# A nanobody on the surface of a Jannaschia AsnC family protein

The surface we are concerned with lies on an AsnC family protein from Jannaschia, where a strand near the end of the chain runs beside a helix and a few loops. The binder was a 126-residue nanobody. Nothing here came from a binding experiment: every structure and every outcome was computed.

The target sequence: MNCVFVQIRCKPATAYKVAEAIALREIHSELYSTSGEYDLLVKLYIPKDKDVGLYINDNLLDIEGIERTLTTLTFRTF

The starting nanobody: DVQLVESGGGLVQAGGSLRVSCAASGRTLSAYNMGWFRQAPGKEREFVAAITWSDDSTYYADSVKGRFTISRDSAKNTVYLQMNSLKPEDTAVYYCAATNDESIALAPISQFYRYWGQGTQVTVSS

Here is the predicted structure of the unmutated complex.
């Protein structure tokens, strides 16, 4: 499993709908609302046999209400 | 949603120059990180160049550095790729792509681009 974090900025008044959509897809290990430049933080475990870019694009980025994302790949846990 | 249409491809002699364009409709390109990719026959699509929405920072594949320049004209909702000192190995279909993901480390990765144009053929003769 590849561990990936995605920070999500939502369009005005959409953060709860976006979070609900993510929860219904059951793709996340953790989902948080956050302060600052982004509204949500998603932790994903992506199967190693899946392309990370396609997985995120197909399962997350098409959700209505998402304005921008910032994807962070991880390489190792300490 | 955004629709992307490339234009400006054609036949050019080695050492020549060509500018390809990517026009957007539906949404403004200033809301997206933009990339150019290319695919030669029988090869995988490869990264060429990218430009960020936030500050127009640019990134290039090693094979085109110093020869190609990506730029954006927000008023025309258009991204350009100026290709100078063209070589026969630059022959490919050139694709414009857009993403609303802000990661710079992912700019060379085609799978992170959500929207794609149909491509424009660039042929460089020796």
């Amino acid at each position: 499993m590849n561990c990936v974090f995605v920070q999500i900025r939502c369009k005005p008044a959409t953060a709860y709908k976006v979070a609900e959509a993510i929860a219904l897809r059951e793709i996340h290990s953790e989902l948080y609302s956050t302060s600052g430049e982004y509204d949500l933080l998603v932790k994903l475990y992506i199967p190693k046999d899946k392309d990370v870019g396609l997985y995120i694009n197909d399962n997350l980025l098409d959700i209505e209400g998402i304005e921008r994302t910032l994807t962070t790949l991880t390489f190792r846990t300490f | 949603d955004v629709q992307l249409v490339e234009s400006g491809g054609g036949l050019v002699q080695a050492g020549g120059s060509l500018r390809v364009s990517c026009a957007a409709s539906g949404r403004t390109l200033s809301a997206y990180n933009m990339g150019w990719f290319r695919q030669a026959p029988g090869k995988e699509r490869e990264f060429v160049a990218a430009i960020t929405w936030s500050d127009d920072s640019t990134y290039y594949a090693d094979s085109v550095k110093g020869r190609f320049t990506i730029s954006r004209d927000s008023a025309k909702n258009t991204v350009y790729l100026q290709m100078n000192s063209l070589k026969p190995e630059d022959t490919a279909v050139y694709y414009c792509a857009a993403t609303n993901d802000e990661s710079i480390a992912l700019a060379p990765i085609s799978q992170f681009y959500r929207y794609w144009g149909q491509g424009t053929q660039v042929t460089v003769s020796s």

Residues are numbered sequentially along each chain, with no antibody numbering scheme. The starting design could not be placed on the target with confidence. Each step edited the best design so far, the current lead.

## CDR3 along the strand and helix

We begin with Asn100 to Leu and Ser103 to Asn, both in CDR3: predicted binding improved greatly over the starting design. A pose emerged in which Leu100 made a backbone-to-backbone hydrogen bond with the target's Thr69. Asn103 rested against target Leu70 and hydrogen-bonded to the backbone of Thr71. Exposed backbone on a strand suits such partners, although the credit cannot be divided between these edits. The pair became the current lead.

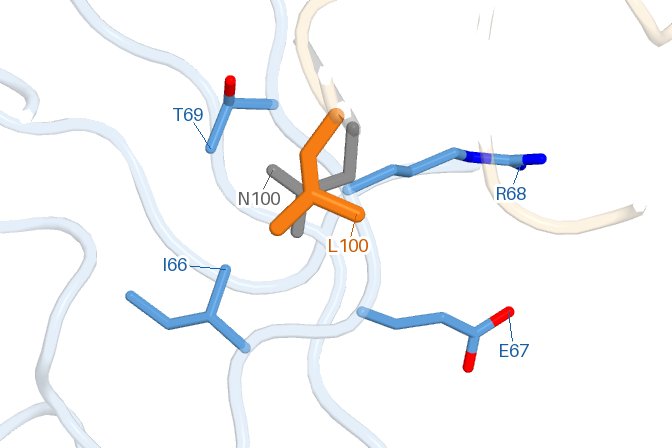
Asn100 to Leu beside target Ile66, Glu67, Arg68 and Thr69, with the old side chain gray, the new one orange and target residues blue. Throughout, dashed lines are the polar contacts of just the one model drawn; the text follows the consensus of the predictions, so the two can differ.

Gln111 to Gly, also in CDR3, was worth a look, because it improved predicted binding. The glutamine had lain against the target's Asp51, Gly53 and Leu54, at the start of the helix, with a backbone hydrogen bond to Asn57. Glycine only grazed those residues. Perhaps shedding the side chain let the loop settle more comfortably against the helix. The edit was carried forward.

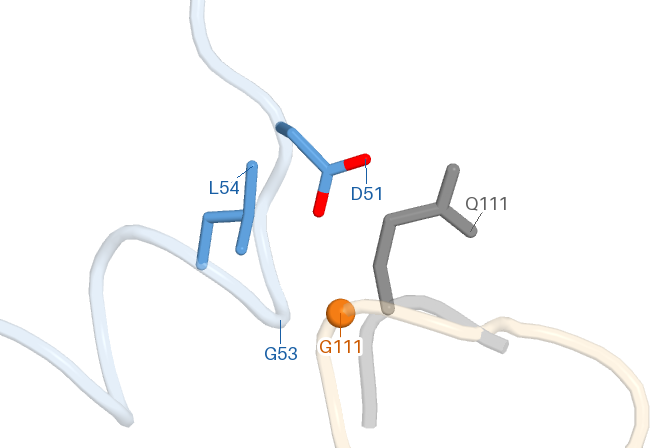
Gln111 to Gly near target Asp51, Gly53 and Leu54.

As far as predicted binding went, Arg27 to Leu in CDR1 with Phe112 to Ser in CDR3 was highly detrimental. Leu27 removed a like-charge encounter with target Lys11 and made no lasting contact of its own. Phe112 had bridged the target's helix and strand, touching Val52, Gly53 and Thr71, whereas serine reached only Gly53. The binder's Glu102 and Tyr113 picked up contacts, but the lead stayed. Losing the ring is the likelier cause, though the edits were not separated.

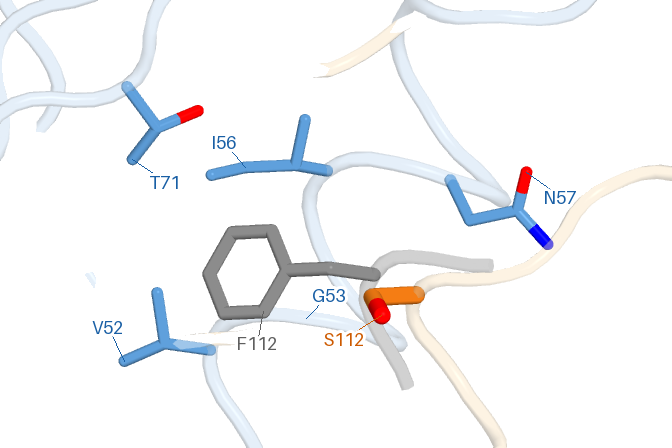
Phe112 to Ser among target Val52, Gly53, Ile56, Asn57 and Thr71.

The binder bearing Trp53 to Tyr in CDR2 and Phe112 to Lys was predicted to stick far worse than the current lead. Trp53 had leaned on target Arg68, and Phe112 had covered its patch between helix and strand; the variant had no reliable pose. A charged lysine seems a poor fit for that largely uncharged patch, but the smaller ring at 53 may have contributed. Both edits were dropped.

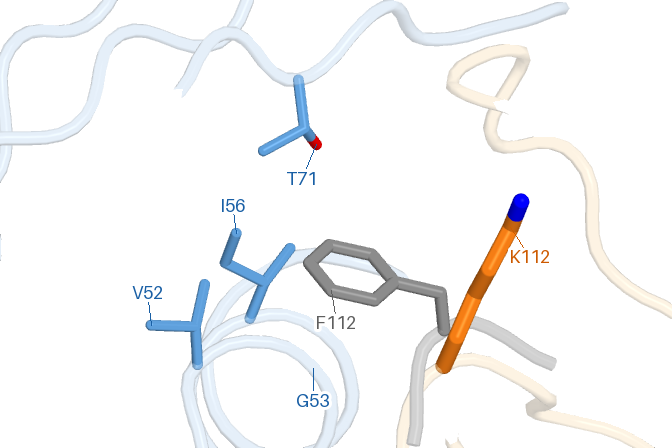
Phe112 to Lys beside target Val52, Gly53, Ile56 and Thr71.

## Around the target's Arg68

The Leu100 to Ile variant gained predicted affinity. The backbone hydrogen bond with target Thr69 survived, while the side chain's packing shifted from Glu67 to Arg68. The binder's Ser30 gained a backbone hydrogen bond to Arg68, and Glu102 lost its salt bridge to that arginine. Isoleucine branches close to the backbone and favors an extended conformation, which may suit a residue paired with a strand. This became the current lead.

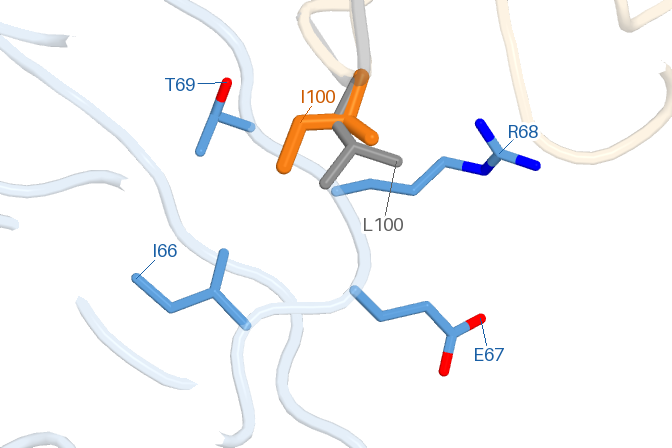
Leu100 to Ile beside target Ile66, Glu67, Arg68 and Thr69.

Think of Ala31 to Ile with Tyr32 to Phe, both in CDR1, as a downgrade to predicted binding. Ala31 had made a backbone hydrogen bond to target Arg68, which isoleucine merely brushed. Phe32 sat more firmly on Arg68 than the tyrosine had, and Glu102 regained its salt bridge. However, the binder's Trp53 came off Arg68 and its Asn103 came off target Leu70, suggesting that neighboring loops had been disturbed. The lead was unchanged.

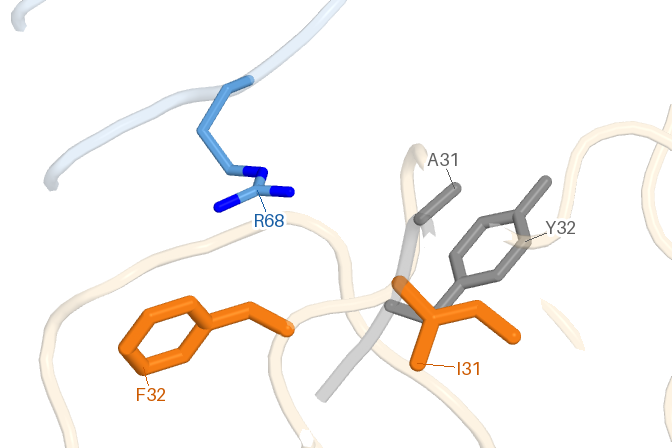
Tyr32 to Phe and Ala31 to Ile next to target Arg68.

## Through the CDR3 loop

Pro108 to Ser: predicted binding held steady against the current lead. Neither residue kept a contact with the target, and proline's rigidity was apparently dispensable here. The hydrogen bond from the binder's Ser30 to target Arg68 disappeared without an evident cost. The lead kept its proline.

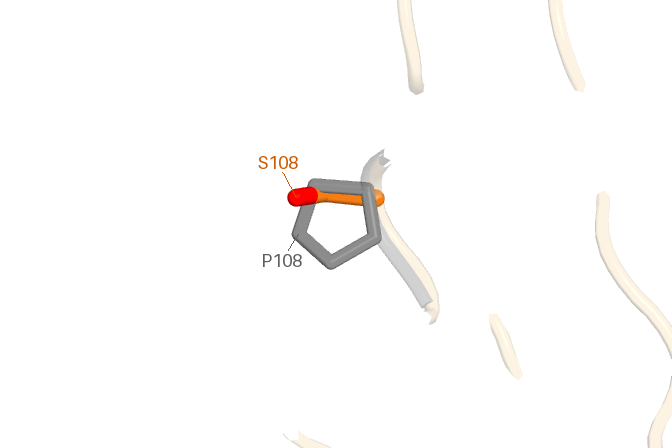
Pro108 to Ser, with no target residue close enough to be drawn.

Asn103 to Tyr with Gly111 to Ala deserved a look, because it severely impaired predicted binding. In the lead, Asn103 engaged target Leu70 and Thr71, while Gly111 by now made backbone hydrogen bonds with Leu54 and Asn57. The variant could not be positioned confidently. Both edits added bulk where the loop approached the target's backbone, so either might have crowded the fit. Neither was kept.

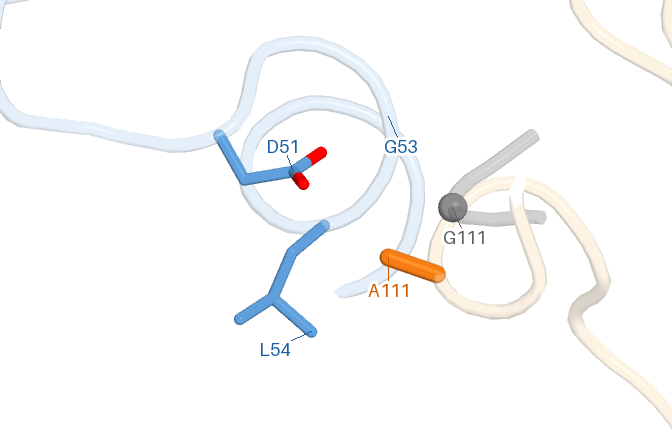
Gly111 to Ala near target Asp51, Gly53 and Leu54.

For modelled binding, Asp101 to Thr with Phe112 to Gln was strongly detrimental. Asp101 had lain along target Thr69, Leu70 and Thr71, hydrogen-bonding to both threonines and to the backbone of Thr71. A carboxylate can accept several such bonds, a role threonine would struggle to fill. With the ring at 112 also gone, no dependable pose remained, and the blame could not be assigned to one edit. The lead stood.

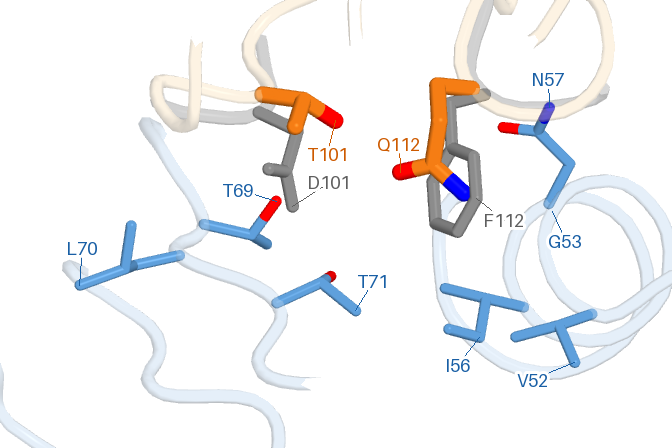
Asp101 to Thr and Phe112 to Gln, laid onto the earlier design's pose, with target Val52, Gly53, Ile56, Asn57, Thr69, Leu70 and Thr71.

The binder carrying Tyr32 to Phe and Phe112 to Gln was expected to hold the target far less well than the current lead. Again there was no trustworthy pose, and the pair was discarded. Tyr32 had only skimmed target Arg68, and an earlier variant with Phe32 had kept a pose. Suspicion therefore fell mainly on trading the nonpolar ring at 112 for a flexible, polar amide.

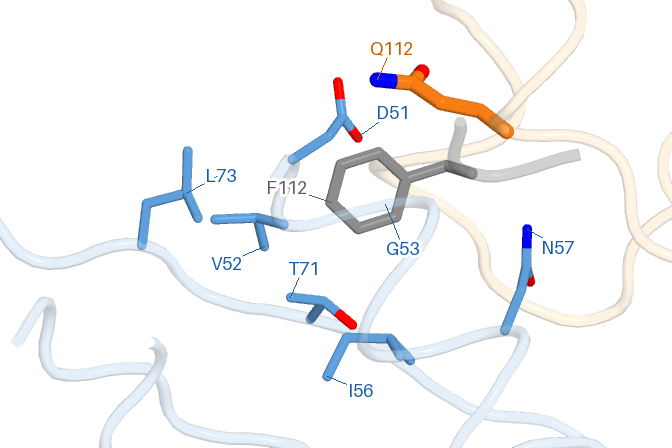
Phe112 to Gln among target Asp51, Val52, Gly53, Ile56, Asn57, Thr71 and Leu73.

## The CDR1 and CDR2 side

The Ala31 to Ile variant, with no accompanying edit, lost predicted affinity. Position 31 again gave up its backbone hydrogen bond to target Arg68. The binder's Leu29 and Tyr32 gained contacts with that arginine, and Glu102 with target Tyr38, but Trp53, Asn103 and Arg114 each lost one. So this edit sufficed for a setback, plausibly because a larger side chain nudged the loops out of place. Alanine stayed.

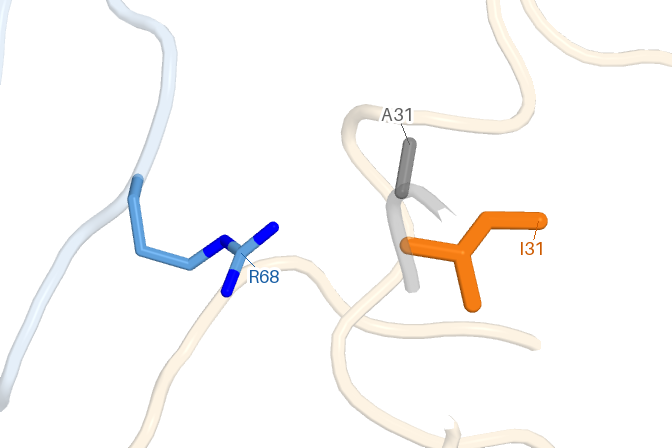
Ala31 to Ile next to target Arg68.

Think of Thr52 to Ile, in the binder's CDR2, as a predicted downgrade. Neither side chain made steady contact with the target. Ser30 lost its hydrogen bond to target Arg68, but that had also happened at no cost with Pro108 to Ser, so the contacts do not explain this result. Threonine was retained.

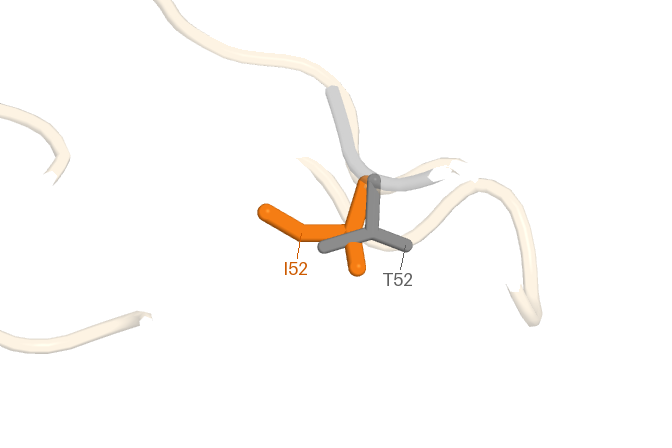
Thr52 to Ile, with no target residue near enough to be shown.

## CDR3 against the helix

Tyr113 to Thr: computed binding deteriorated relative to the current lead. Tyrosine had hardly touched target Asn57, while threonine made a backbone hydrogen bond to it. Phe112 reached target Ile56, and Glu102 recovered its salt bridge. Meanwhile the binder's Arg114 traded its hydrogen bond to the Asn57 backbone for one to Leu61 and left target Asp62, and Ser30 released Arg68. The tyrosine, which we kept, may help to position its neighbors.

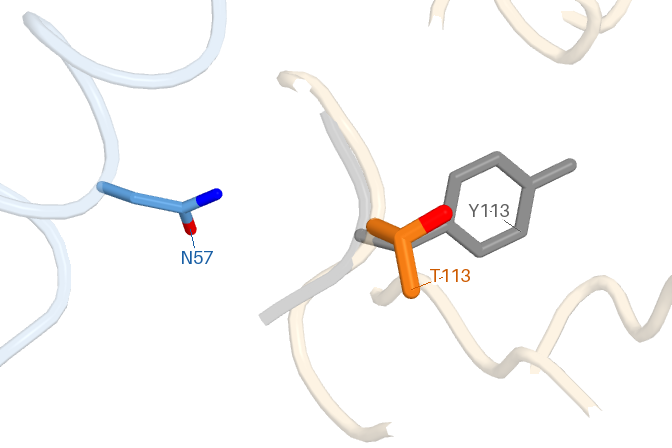
Tyr113 to Thr beside target Asn57.

Gly111 to Gln, restoring the original residue, merited a look because it weakened predicted binding. Glutamine again lay on target Asp51, Gly53 and Leu54 and kept the backbone hydrogen bond to Asn57, and the binder's Ile100 gained contact with target Glu67. But the backbone-to-backbone bond with Leu54 was lost. Close backbone approach seemed to matter more here than side-chain packing, and glycine remained.

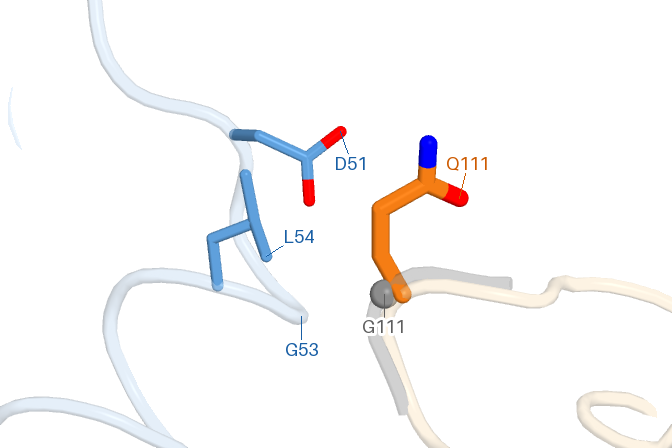
Gly111 to Gln near target Asp51, Gly53 and Leu54.

As far as binding the target went, Asn103 to Gln with Phe112 to Trp was predicted to be detrimental. Gln103 preserved the hydrogen bond to the target's Thr71 backbone but packed against Thr71 instead of Leu70. Trp112, despite its size, only grazed target Gly53. The Glu102 salt bridge returned, while Gly111 lost its bond with target Leu54 and Ser30 its bond with Arg68. Either larger residue could have spoiled the fit, and neither was adopted.

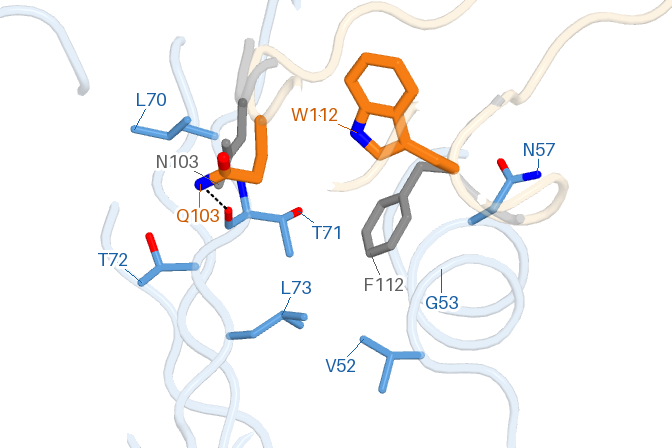
Phe112 to Trp and Asn103 to Gln with target Val52, Gly53, Asn57, Leu70, Thr71, Thr72 and Leu73.

The binder bearing Phe112 to Tyr was predicted to stick far worse than the current lead. The ring left target Val52 and Thr71 to lie on Asp51, Gly53 and Leu54, with a hydrogen bond to Asp51. The binder's Ile104 moved onto target Gly53 and Thr71, and Glu102 formed its salt bridge, but Ser30, Ala31 and Trp53 all let go of Arg68. One added hydroxyl, perhaps unwelcome in the original patch, appeared to shift the whole pose. Phenylalanine stayed.

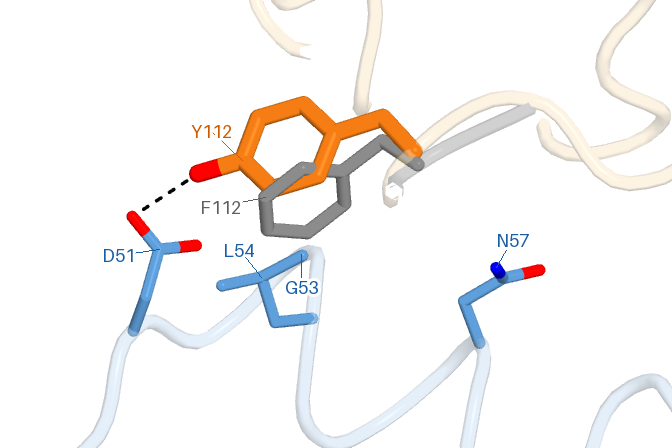
Phe112 to Tyr, with the old binder laid onto the new pose, beside target Asp51, Gly53, Leu54 and Asn57.

## What this surface asks of a binder

The best design overall carried Asn100 to Ile, Ser103 to Asn and Gln111 to Gly. Its predicted binding was far better than at the start, with moderate confidence in the interface.

Its sequence: DVQLVESGGGLVQAGGSLRVSCAASGRTLSAYNMGWFRQAPGKEREFVAAITWSDDSTYYADSVKGRFTISRDSAKNTVYLQMNSLKPEDTAVYYCAATIDENIALAPISGFYRYWGQGTQVTVSS

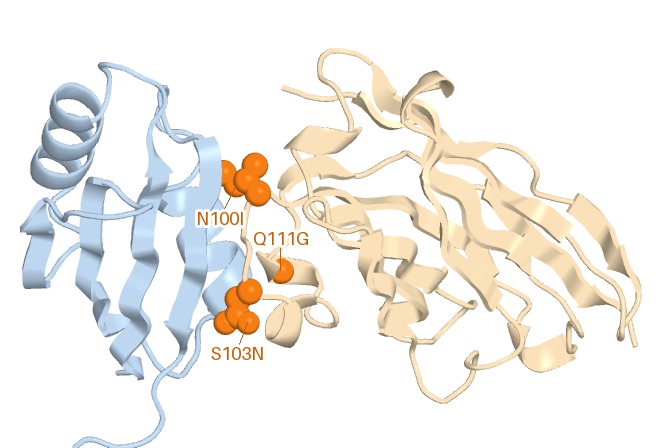
The whole final complex, with the target pale blue, the binder pale orange and side chains that differ from the start as orange spheres.

Along the target's strand, the predictions favored backbone pairing with Thr69 through binder positions 100 and 102, with isoleucine preferred to leucine at 100. Asp101 and Asn103 supplied compact hydrogen-bonding side chains toward Thr71, and Leu106 covered target Thr71 and Leu73, although those three roles were never tested singly.

At the helix, the predictions favored glycine at binder position 111 and phenylalanine at 112, bridging target Val52, Gly53 and Thr71. Every variant that replaced this ring fared worse, though only tyrosine was tried alone. Beyond it, Tyr113 was preferred to threonine, and Arg114 reached target Asn57, Leu61 and Asp62. Around target Arg68, the favored arrangement kept a small alanine at binder position 31, with Trp53 against the arginine and threonine at 52.

The predictions argued against bulk at 31 or 111, against polar groups at 112, and against chasing the salt bridge between binder Glu102 and target Arg68, which kept returning in poorer designs. They favored a close backbone fit to strand and helix, with a nonpolar ring seated between the two.